The starting design is a 66-residue minibinder that lays one strand alongside a strand of its target and rests its helices on the neighboring surface. The target is a putative peroxisomal nudix hydrolase from sand flies (Phlebotominae). Every structure and binding outcome here is a computer prediction, and none has been measured in the lab.

Target sequence: MSATRAIQLCNEAILSAANRQQTLEKMAKPFFPDFASKDKRTAAVLIALCEEKDNVLSLLYTQRSGNLSRHTGQVSFPGGMRDPTDTSWEDCALRETEEEIGLDRRYVDVWGTGAPLNVPYSKVIIYPVIGSVKNFSDLKLKINPAEVEKVFTVSLEHLCSKENHRHTQFKSAGIVIPAYVNTPAKVWGITAFMTHIFLKALLPKETYNRTWPILRSFKL

Starting binder: GPIEIPWKDMDDDQRTNMLDTLMANGRYIEALGDNESKIVEVLFTVDTPEGIKHYRSYIENALIKD

The two are predicted to dock like this:
Amino acid sequence: MSATRAIQLCNEAILSAANRQQTLEKMAKPFFPDFASKDKRTAAVLIALCEEKDNVLSLLYTQRSGNLSRHTGQVSFPGGMRDPTDTSWEDCALRETEEEIGLDRRYVDVWGTGAPLNVPYSKVIIYPVIGSVKNFSDLKLKINPAEVEKVFTVSLEHLCSKENHRHTQFKSAGIVIPAYVNTPAKVWGITAFMTHIFLKALLPKETYNRTWPILRSFKL
Amino acid sequence: GPIEIPWKDMDDDQRTNMLDTLMANGRYIEALGDNESKIVEVLFTVDTPEGIKHYRSYIENALIKD
């Protein structure tokens, strides 16, 4: 019975000005405690909440091209490293998104920027920029095939369903990394952490209540 | 050739660069099904004052339903 019950989502409540402000307030608190940031590069990503056909809300992901030797097959939010011409983290995320997938920044309704994610044992600190995109199904994206193999969305309903929740374990290290599966490509790693942080901030606990032993993995 | 080093013998810089490599590349997760595990080879580098050091390590990666 509960496994067959549809997750109840109210787009108007989720996209309301009050919920946008509350989401940003929750995301203003760092997910990990203080961790050394020396020698880390800084990037921004766009967490794009897309309004699709039939009132479906989805998150927008990219999968890196096989032509990129270092990040082959990585699933990430659109985004990249800040450059000197960027005037803000929001400018950075929007510029990189347009470059990678051709999503014109004029279609993105920016809510704000959350606290940077500083995952232990990562070489990058990532600023999450939150935005919504109306009528996403009507947009024509221009994917840069040198950087991105494909672009896909995953519905909030899918991301909230416990049937799609996994974690990887690096057994000798005792490290646990979250994942979302049954997607065009598995969402895992830093991208899964950011997905979790956003959904926890965006949605009621009754709708999204995922937990796993993340802090045990990073106790050093 | 790369220097072989197990996780338990690594310092913080080695662990950081190994995990950064693991988390950055989809190949380490793509083939895993539910309750499957695989020993994966991780090739990574560490920039030191003495130059770039090349390492190789093996780690078991498992996919587990929450």
């Amino acid at each position: 019975m509960s496994a067959t019950r549809a997750i109840q989502l109210c787009n108007e409540a989720i996209l309301s000005a009050a919920n946008r402000q509350q989401t940003l307030e929750k995301m203003a608190k760092p997910f990990f405690p203080d961790f050394a940031s020396k020698d880390k590069r800084t990037a921004a990503v766009l967490i794009a909440l897309c309004e699709e056909k039939d009132n479906v809300l989805s998150l927008l992901y990219t999968q890196r091209s096989g032509n990129l030797s270092r990040h082959t097959g990585q699933v990430s939010f659109p985004g990249g490293m800040r450059d000197p011409t960027d005037t803000s983290w929001e400018d950075c995320a929007l510029r990189e998104t347009e470059e990678e997938i051709g999503l014109d920044r004029r279609y993105v309704d920016v809510w704000g920027t959350g606290a940077p994610l500083n995952v232990p044992y990562s070489k990058v600190i990532i600023y999450p920029v939150i935005g919504s995109v109306k009528n996403f199904s009507d947009l024509k994206l221009k994917i840069n095939p040198a950087e991105v193999e494909k672009v896909f969305t995953v519905s909030l309903e899918h991301l909230c369903s416990k049937e799609n929740h996994r974690h990887t374990q690096f057994k000798s290290a005792g490290i646990v990394i979250p994942a979302y599966v049954n997607t065009p490509a598995k969402v895992w790693g830093i991208t899964a952490f950011m997905t979790h942080i956003f959904l926890k901030a965006l949605l009621p606990k009754e709708t999204y209540n995922r937990t796993w032993p993340i802090l045990r993995s990073f106790k050093l | 050739g790369p220097i072989e080093i197990p996780w338990k013998d690594m310092d913080d810089d080695q662990r950081t660069n190994m995990l950064d490599t693991l988390m950055a590349n989809g190949r380490y997760i793509e083939a895993l099904g539910d309750n499957e595990s695989k020993i994966v080879e991780v090739l990574f580098t560490v920039d030191t004052p003495e130059g770039i050091k090349h390492y190789r390590s093996y780690i078991e990666n498992a996919l587990i339903k929450d």

The binder's second strand pairs with the target through backbone hydrogen bonds, from E60, A62 and I64 to target K171, Q169 and H167. Binder L19, L22, I59 and N61 gather around target F170. The first helix also covers target Y121 and K123, while the second meets target K186 and W188. Each mutant is built on and compared with the parent sequence, meaning the best design so far.

E60M+L63N alters the pairing strand, where E60 forms a salt bridge with target K171 and L63 leans on target R166. The mutant is predicted to destabilize the complex severely. M60 keeps the backbone bond but loses the salt bridge, N63 only grazes the target, and the binder shifts. Losing either the charge pair or the leucine's packing could be responsible.

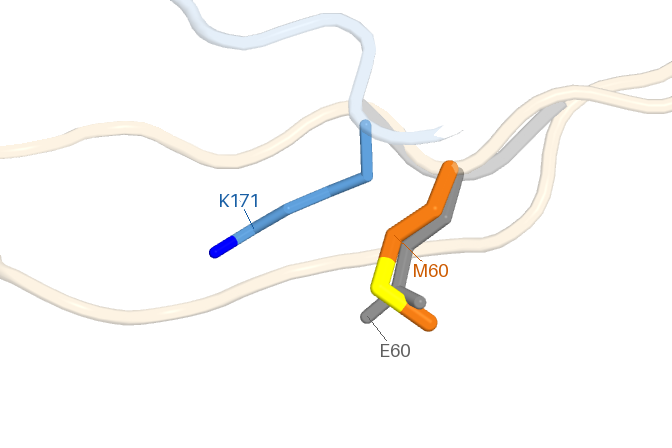
E60M beside target K171, with the old side chain in gray, the new one in orange and the target in blue. The close-ups each come from a single predicted structure, whose polar contacts are dashed; a bond that most other predictions lack is treated as absent in the text.

N17L+D66P changes a first-helix residue that just brushes target K123, along with the terminal aspartate, which bonds to target H165, H167 and R210. By the model, this mutant is far less likely to bind, and it has no reliable placement. Proline lacks a backbone NH and may distort the end of the pairing, though the leucine could also be at fault.

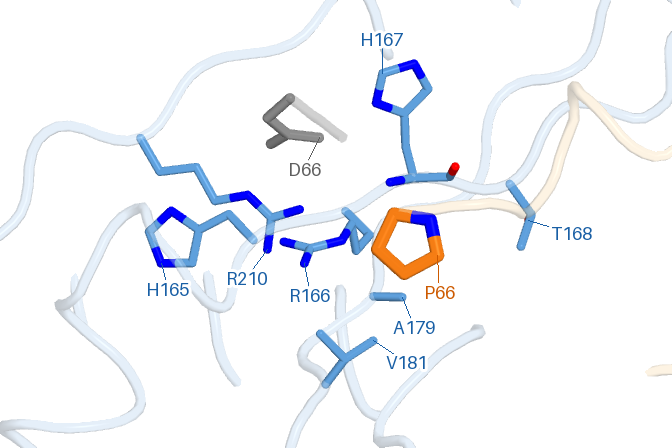
D66P laid onto the parent's pose, near target H165, R166, H167 and R210.

G26L adds a side chain in the second helix, where glycine makes a backbone hydrogen bond with target T72. Predicted binding is about the same. The leucine gives up that bond and rests against target W188, perhaps an even trade.

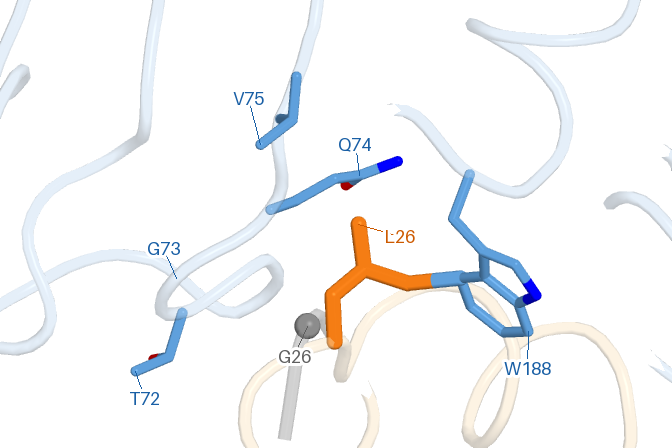
G26L with target T72, Q74 and W188.

I29Y replaces a second-helix isoleucine nestled among target T168, K186 and W188. It is predicted to impair binding greatly. The model cannot place the binder with confidence, which suggests that this niche has too little room for a long aromatic side chain with a polar tip.

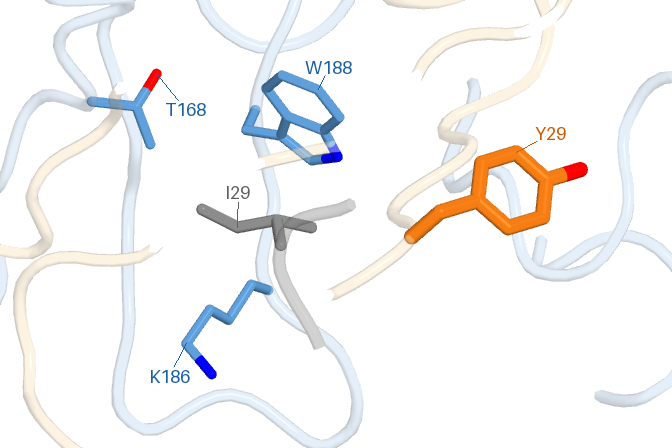
I29Y overlaid on the parent's pose, with target T168, K186 and W188.

D12F+A24Q changes opposite ends of the first helix, where D12 skims target Y121 and A24 skims target R70, H71 and Q74. The pair is predicted to destabilize the complex strongly, leaving no dependable pose. Such faint original contacts do not explain the result, although either larger side chain might cause crowding.

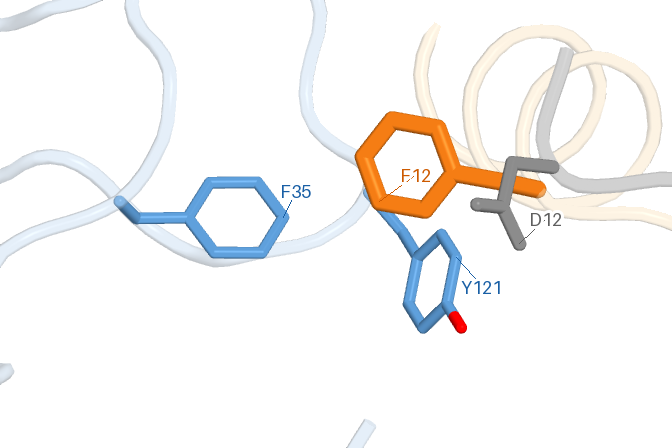
D12F laid onto the parent's pose, beside target F35 and Y121.

E60I puts a branched hydrocarbon in place of the strand glutamate that pairs with target K171. The model makes this mutant much less likely to bind and finds no convincing arrangement for it. Isoleucine generally suits strands, so the likelier problem is the loss of a polar, negatively charged partner for the lysine.

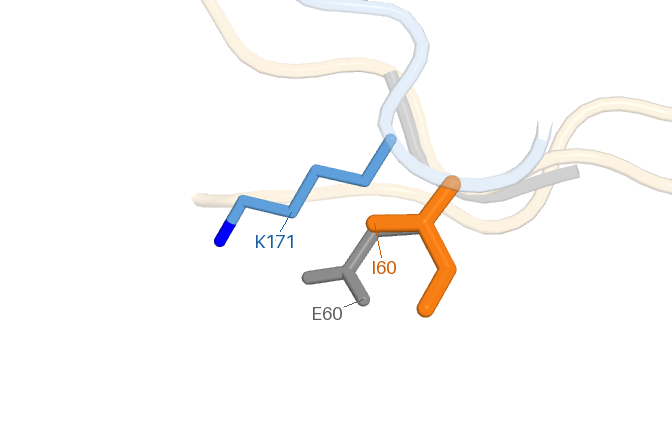
E60I next to target K171.

D66S trims the terminal residue, which contacts target H165, R166 and H167 and forms a salt bridge with target R210. The predicted stability of the complex hardly changes. Serine retains only a light touch on target H167, so the aspartate's contacts seem to be worth little, as can happen at a mobile chain end.

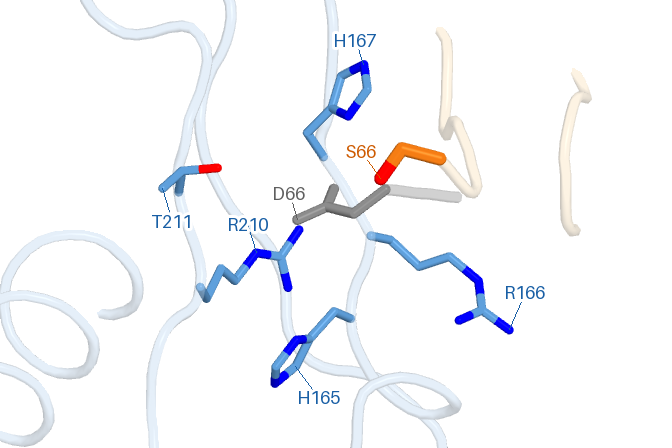
D66S among target H165, R166, H167 and R210.

I64Y enlarges a strand residue lying across target H167 and Q169. It is predicted to improve binding, and it joins the parent sequence. Tyrosine keeps the same backbone bond and neighbors, possibly covering them better with its flat ring. Elsewhere, A24 and R27 gain contact with target H71 and T72, while D66 loses its bonds to the target backbone, so the benefit may not be purely local.

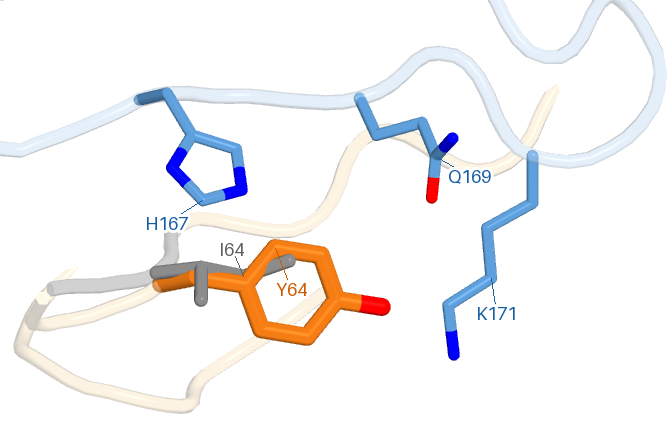
I64Y with target H167, Q169 and K171.

N61S+D66E shortens the strand residue touching target F170 and lengthens the acid paired with target R210. By the model, the mutant is about as likely to bind as its parent. Both interactions survive, which may be why these conservative swaps have little net effect. Neither is carried forward.

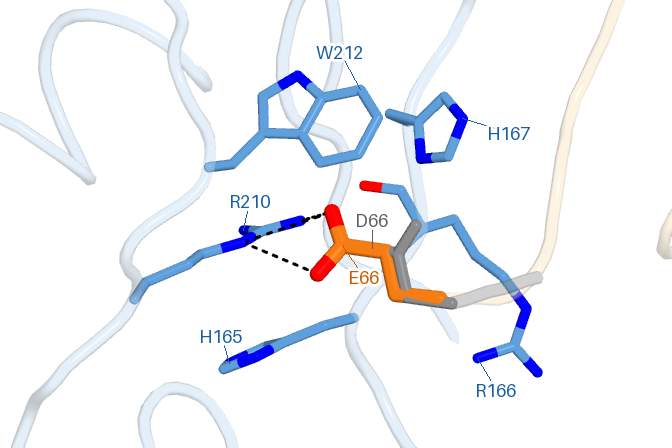
D66E near target H165, R166, H167 and R210.

A24S adds a hydroxyl to the first-helix alanine that now sits against target H71. This is predicted to impair binding severely, and no trustworthy pose emerges. Serine is more polar and less favorable in helices than alanine, so it may disturb a snug helix end, but the contacts alone do not account for so large an effect.

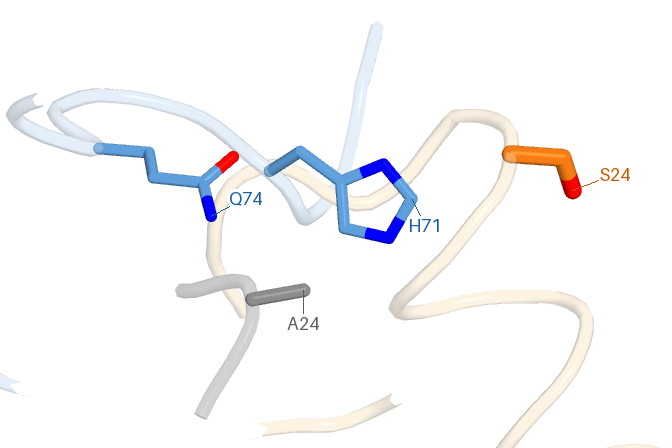
A24S superimposed on the parent's pose, with target H71 and Q74.

T16I removes the hydroxyl from a first-helix residue touching target Y121 and K123, and adds bulk. The model predicts a greatly destabilized complex, with the binder's position left uncertain. Threonine's small size or its polarity may be needed against this target loop.

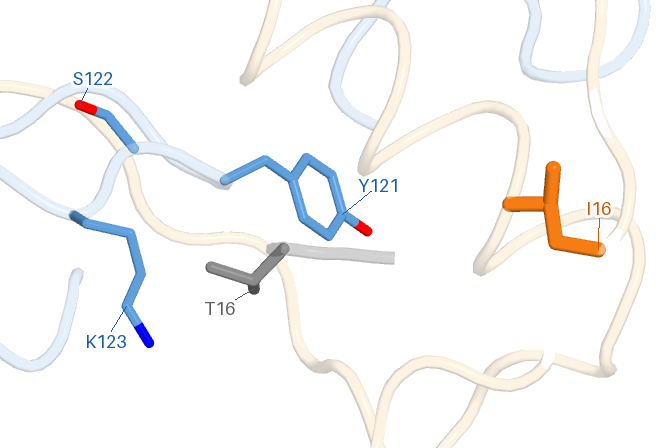
T16I laid onto the parent's pose, against target Y121, S122 and K123.

N61V swaps the polar amide beside target F170 for a small hydrophobic group. It is predicted to stabilize the complex, so the parent sequence now carries N61V+I64Y. Valine still contacts target F170, and N17 gains a hydrogen bond to target K123. Valine favors strands and is a natural neighbor for a phenyl ring, and both properties probably help.

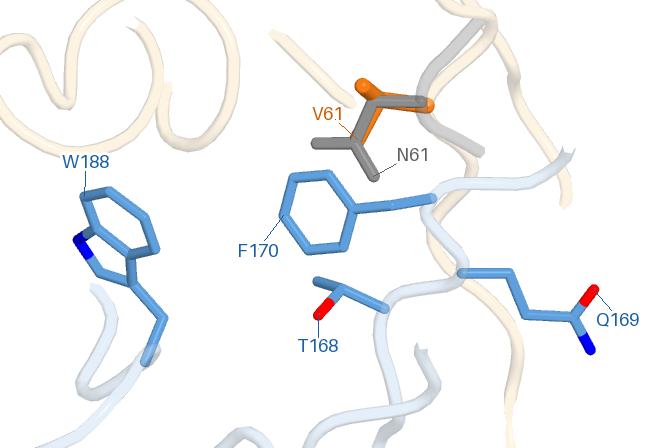
N61V with target T168, F170 and W188.

V61Y places an aromatic ring at that same spot against target F170. This mutant is less likely to bind, by the model. Tyrosine reaches target T168 as well as F170, but the binder's D20 loses a salt bridge to target R70 and A24 loses a backbone bond to target H71. The extra bulk may nudge the first helix out of position.

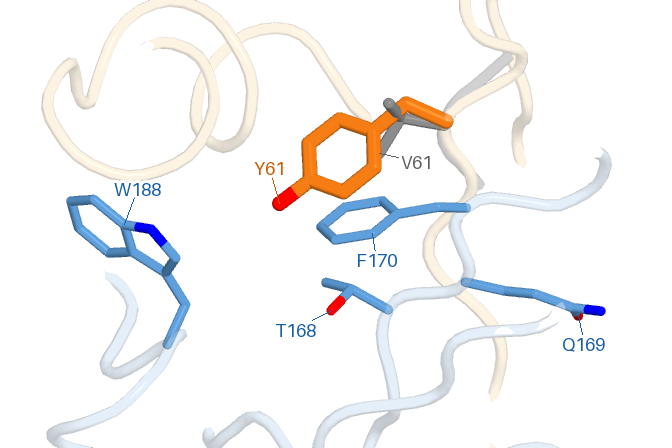
V61Y with target T168, F170 and W188.

M23F+Y64I changes a first-helix methionine that now touches target F170 and W188, and restores isoleucine where tyrosine contacts target H167, Q169 and K171. The combination is predicted to improve binding and becomes the parent sequence. F23 lies against the same aromatic residues and its backbone bonds to target Q74, while Y28 gains contact with target W188. I64 keeps the strand pairing but no longer reaches target K171. A better-filled aromatic cluster is a plausible explanation, though neither mutation is tested alone on this parent.

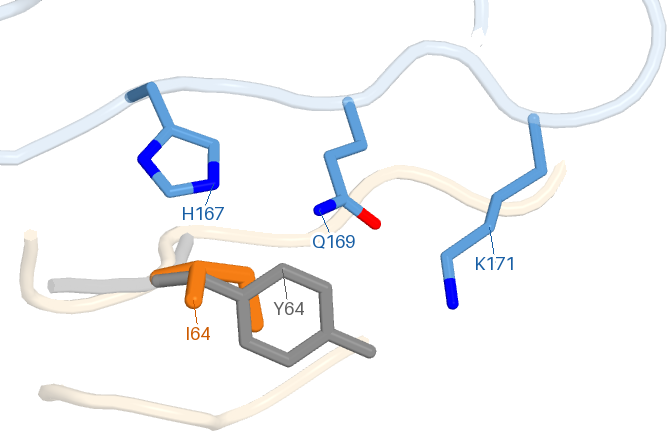
Y64I beside target H167, Q169 and K171.

L19E+A62N introduces a charge where leucine meets target Y121 and I175, and an amide where alanine pairs with the backbone of target Q169. Predicted binding is sharply impaired. N62 adds hydrogen bonds to target Q169 and E19 keeps the leucine's neighbors, but W7, D12 and R15 each lose an interaction with target Y121. Burying a charge in a hydrophobic patch is a likely cost, though the two mutations cannot be separated.

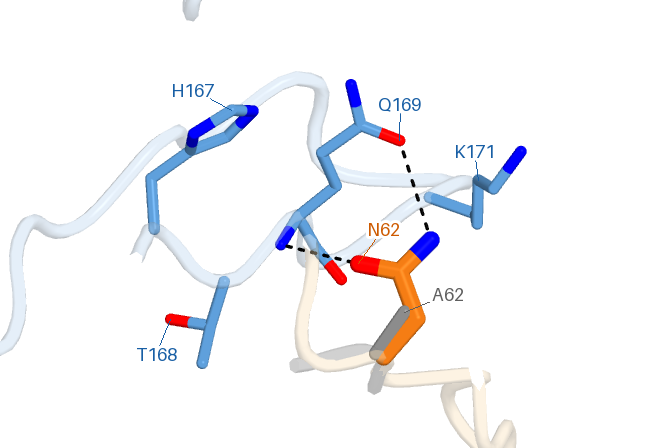
A62N alongside target H167, T168, Q169 and K171.

D20V+N25Y removes the first helix's salt bridge to target K123 and enlarges a loop residue that scarcely reaches target T72 and W188. The model rates this mutant far less likely to bind. The binder moves, with V20 now on target F170, Y25 on target R70 and H71, and W7 pulled away from its partners. Either the lost charge pair or the new ring could drive the rearrangement.

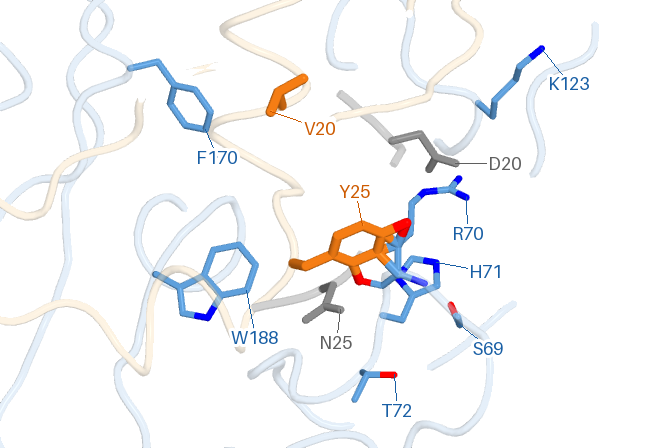
D20V+N25Y with target R70, H71, K123 and F170.

F23Y+E30Q adds a hydroxyl to the ring against target F170 and W188, and neutralizes a second-helix glutamate touching target A185 and K186. It is predicted to destabilize the complex. Q30 keeps those neighbors and adds a hydrogen bond to target G73, whereas Y23 makes only glancing contacts. The hydroxyl may fit poorly in the aromatic cluster, although E30Q could contribute too.

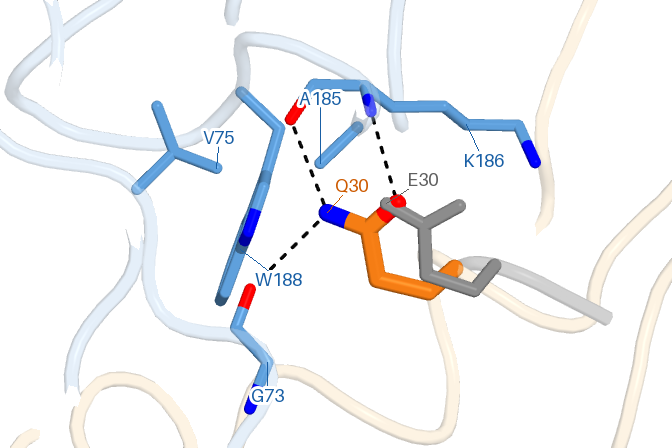
E30Q near target G73, A185, K186 and W188.

D20E lengthens the acidic side chain paired with target K123. Predicted binding is essentially unchanged, and the parent sequence stays. Glutamate preserves both the packing and the salt bridge, presumably because the flexible lysine accommodates either length.

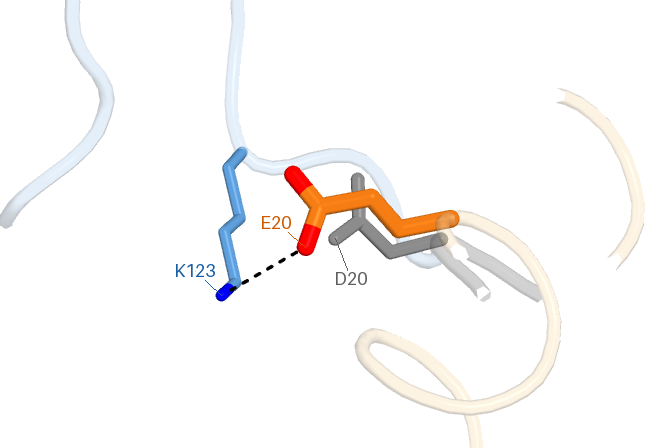
D20E beside target K123.

The best design overall is M23F+N61V, with position 64 back at its original isoleucine. By the model, it is far more likely to bind than the starting design, and its interface is predicted with confidence.

Final binder: GPIEIPWKDMDDDQRTNMLDTLFANGRYIEALGDNESKIVEVLFTVDTPEGIKHYRSYIEVALIKD

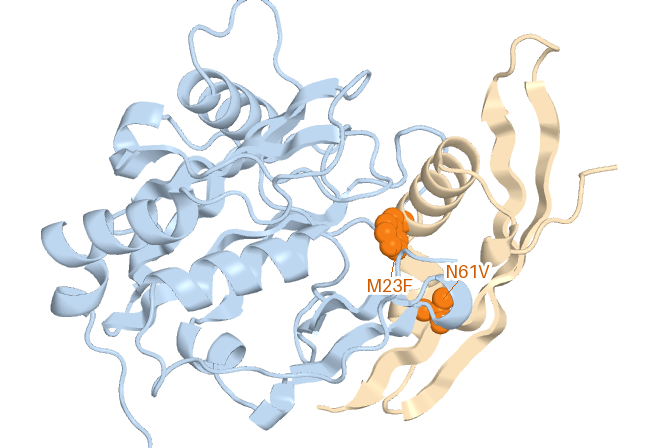
The whole final complex, with the target in pale blue, the binder in pale orange and the M23F and N61V side chains as orange spheres.

For this target, the predictions favor a binder strand that pairs through positions 60, 62 and 64, next to a closely fitted hydrophobic cluster around target F170 and W188. That cluster does best with a compact valine at 61, an isoleucine at 29 and, in the best design, a phenylalanine at 23. Mutants with tyrosine at any of these positions fare worse, whereas position 64 accepts either tyrosine or isoleucine.

Around this core, the predictions favor glutamate at 60 beside target K171, an acid of either length at 20 beside target K123, threonine at 16, leucine at 19 and alanine at 24. The evidence against a charge at 19 or a hydrophobic residue at 20 comes only from double mutants. Position 26 tolerates leucine, and position 66 tolerates serine or glutamate. The changes to avoid are hydrophobic replacements at 60, extra bulk at 16 and 24, and hydroxyls or charges pushed into the hydrophobic core of the interface.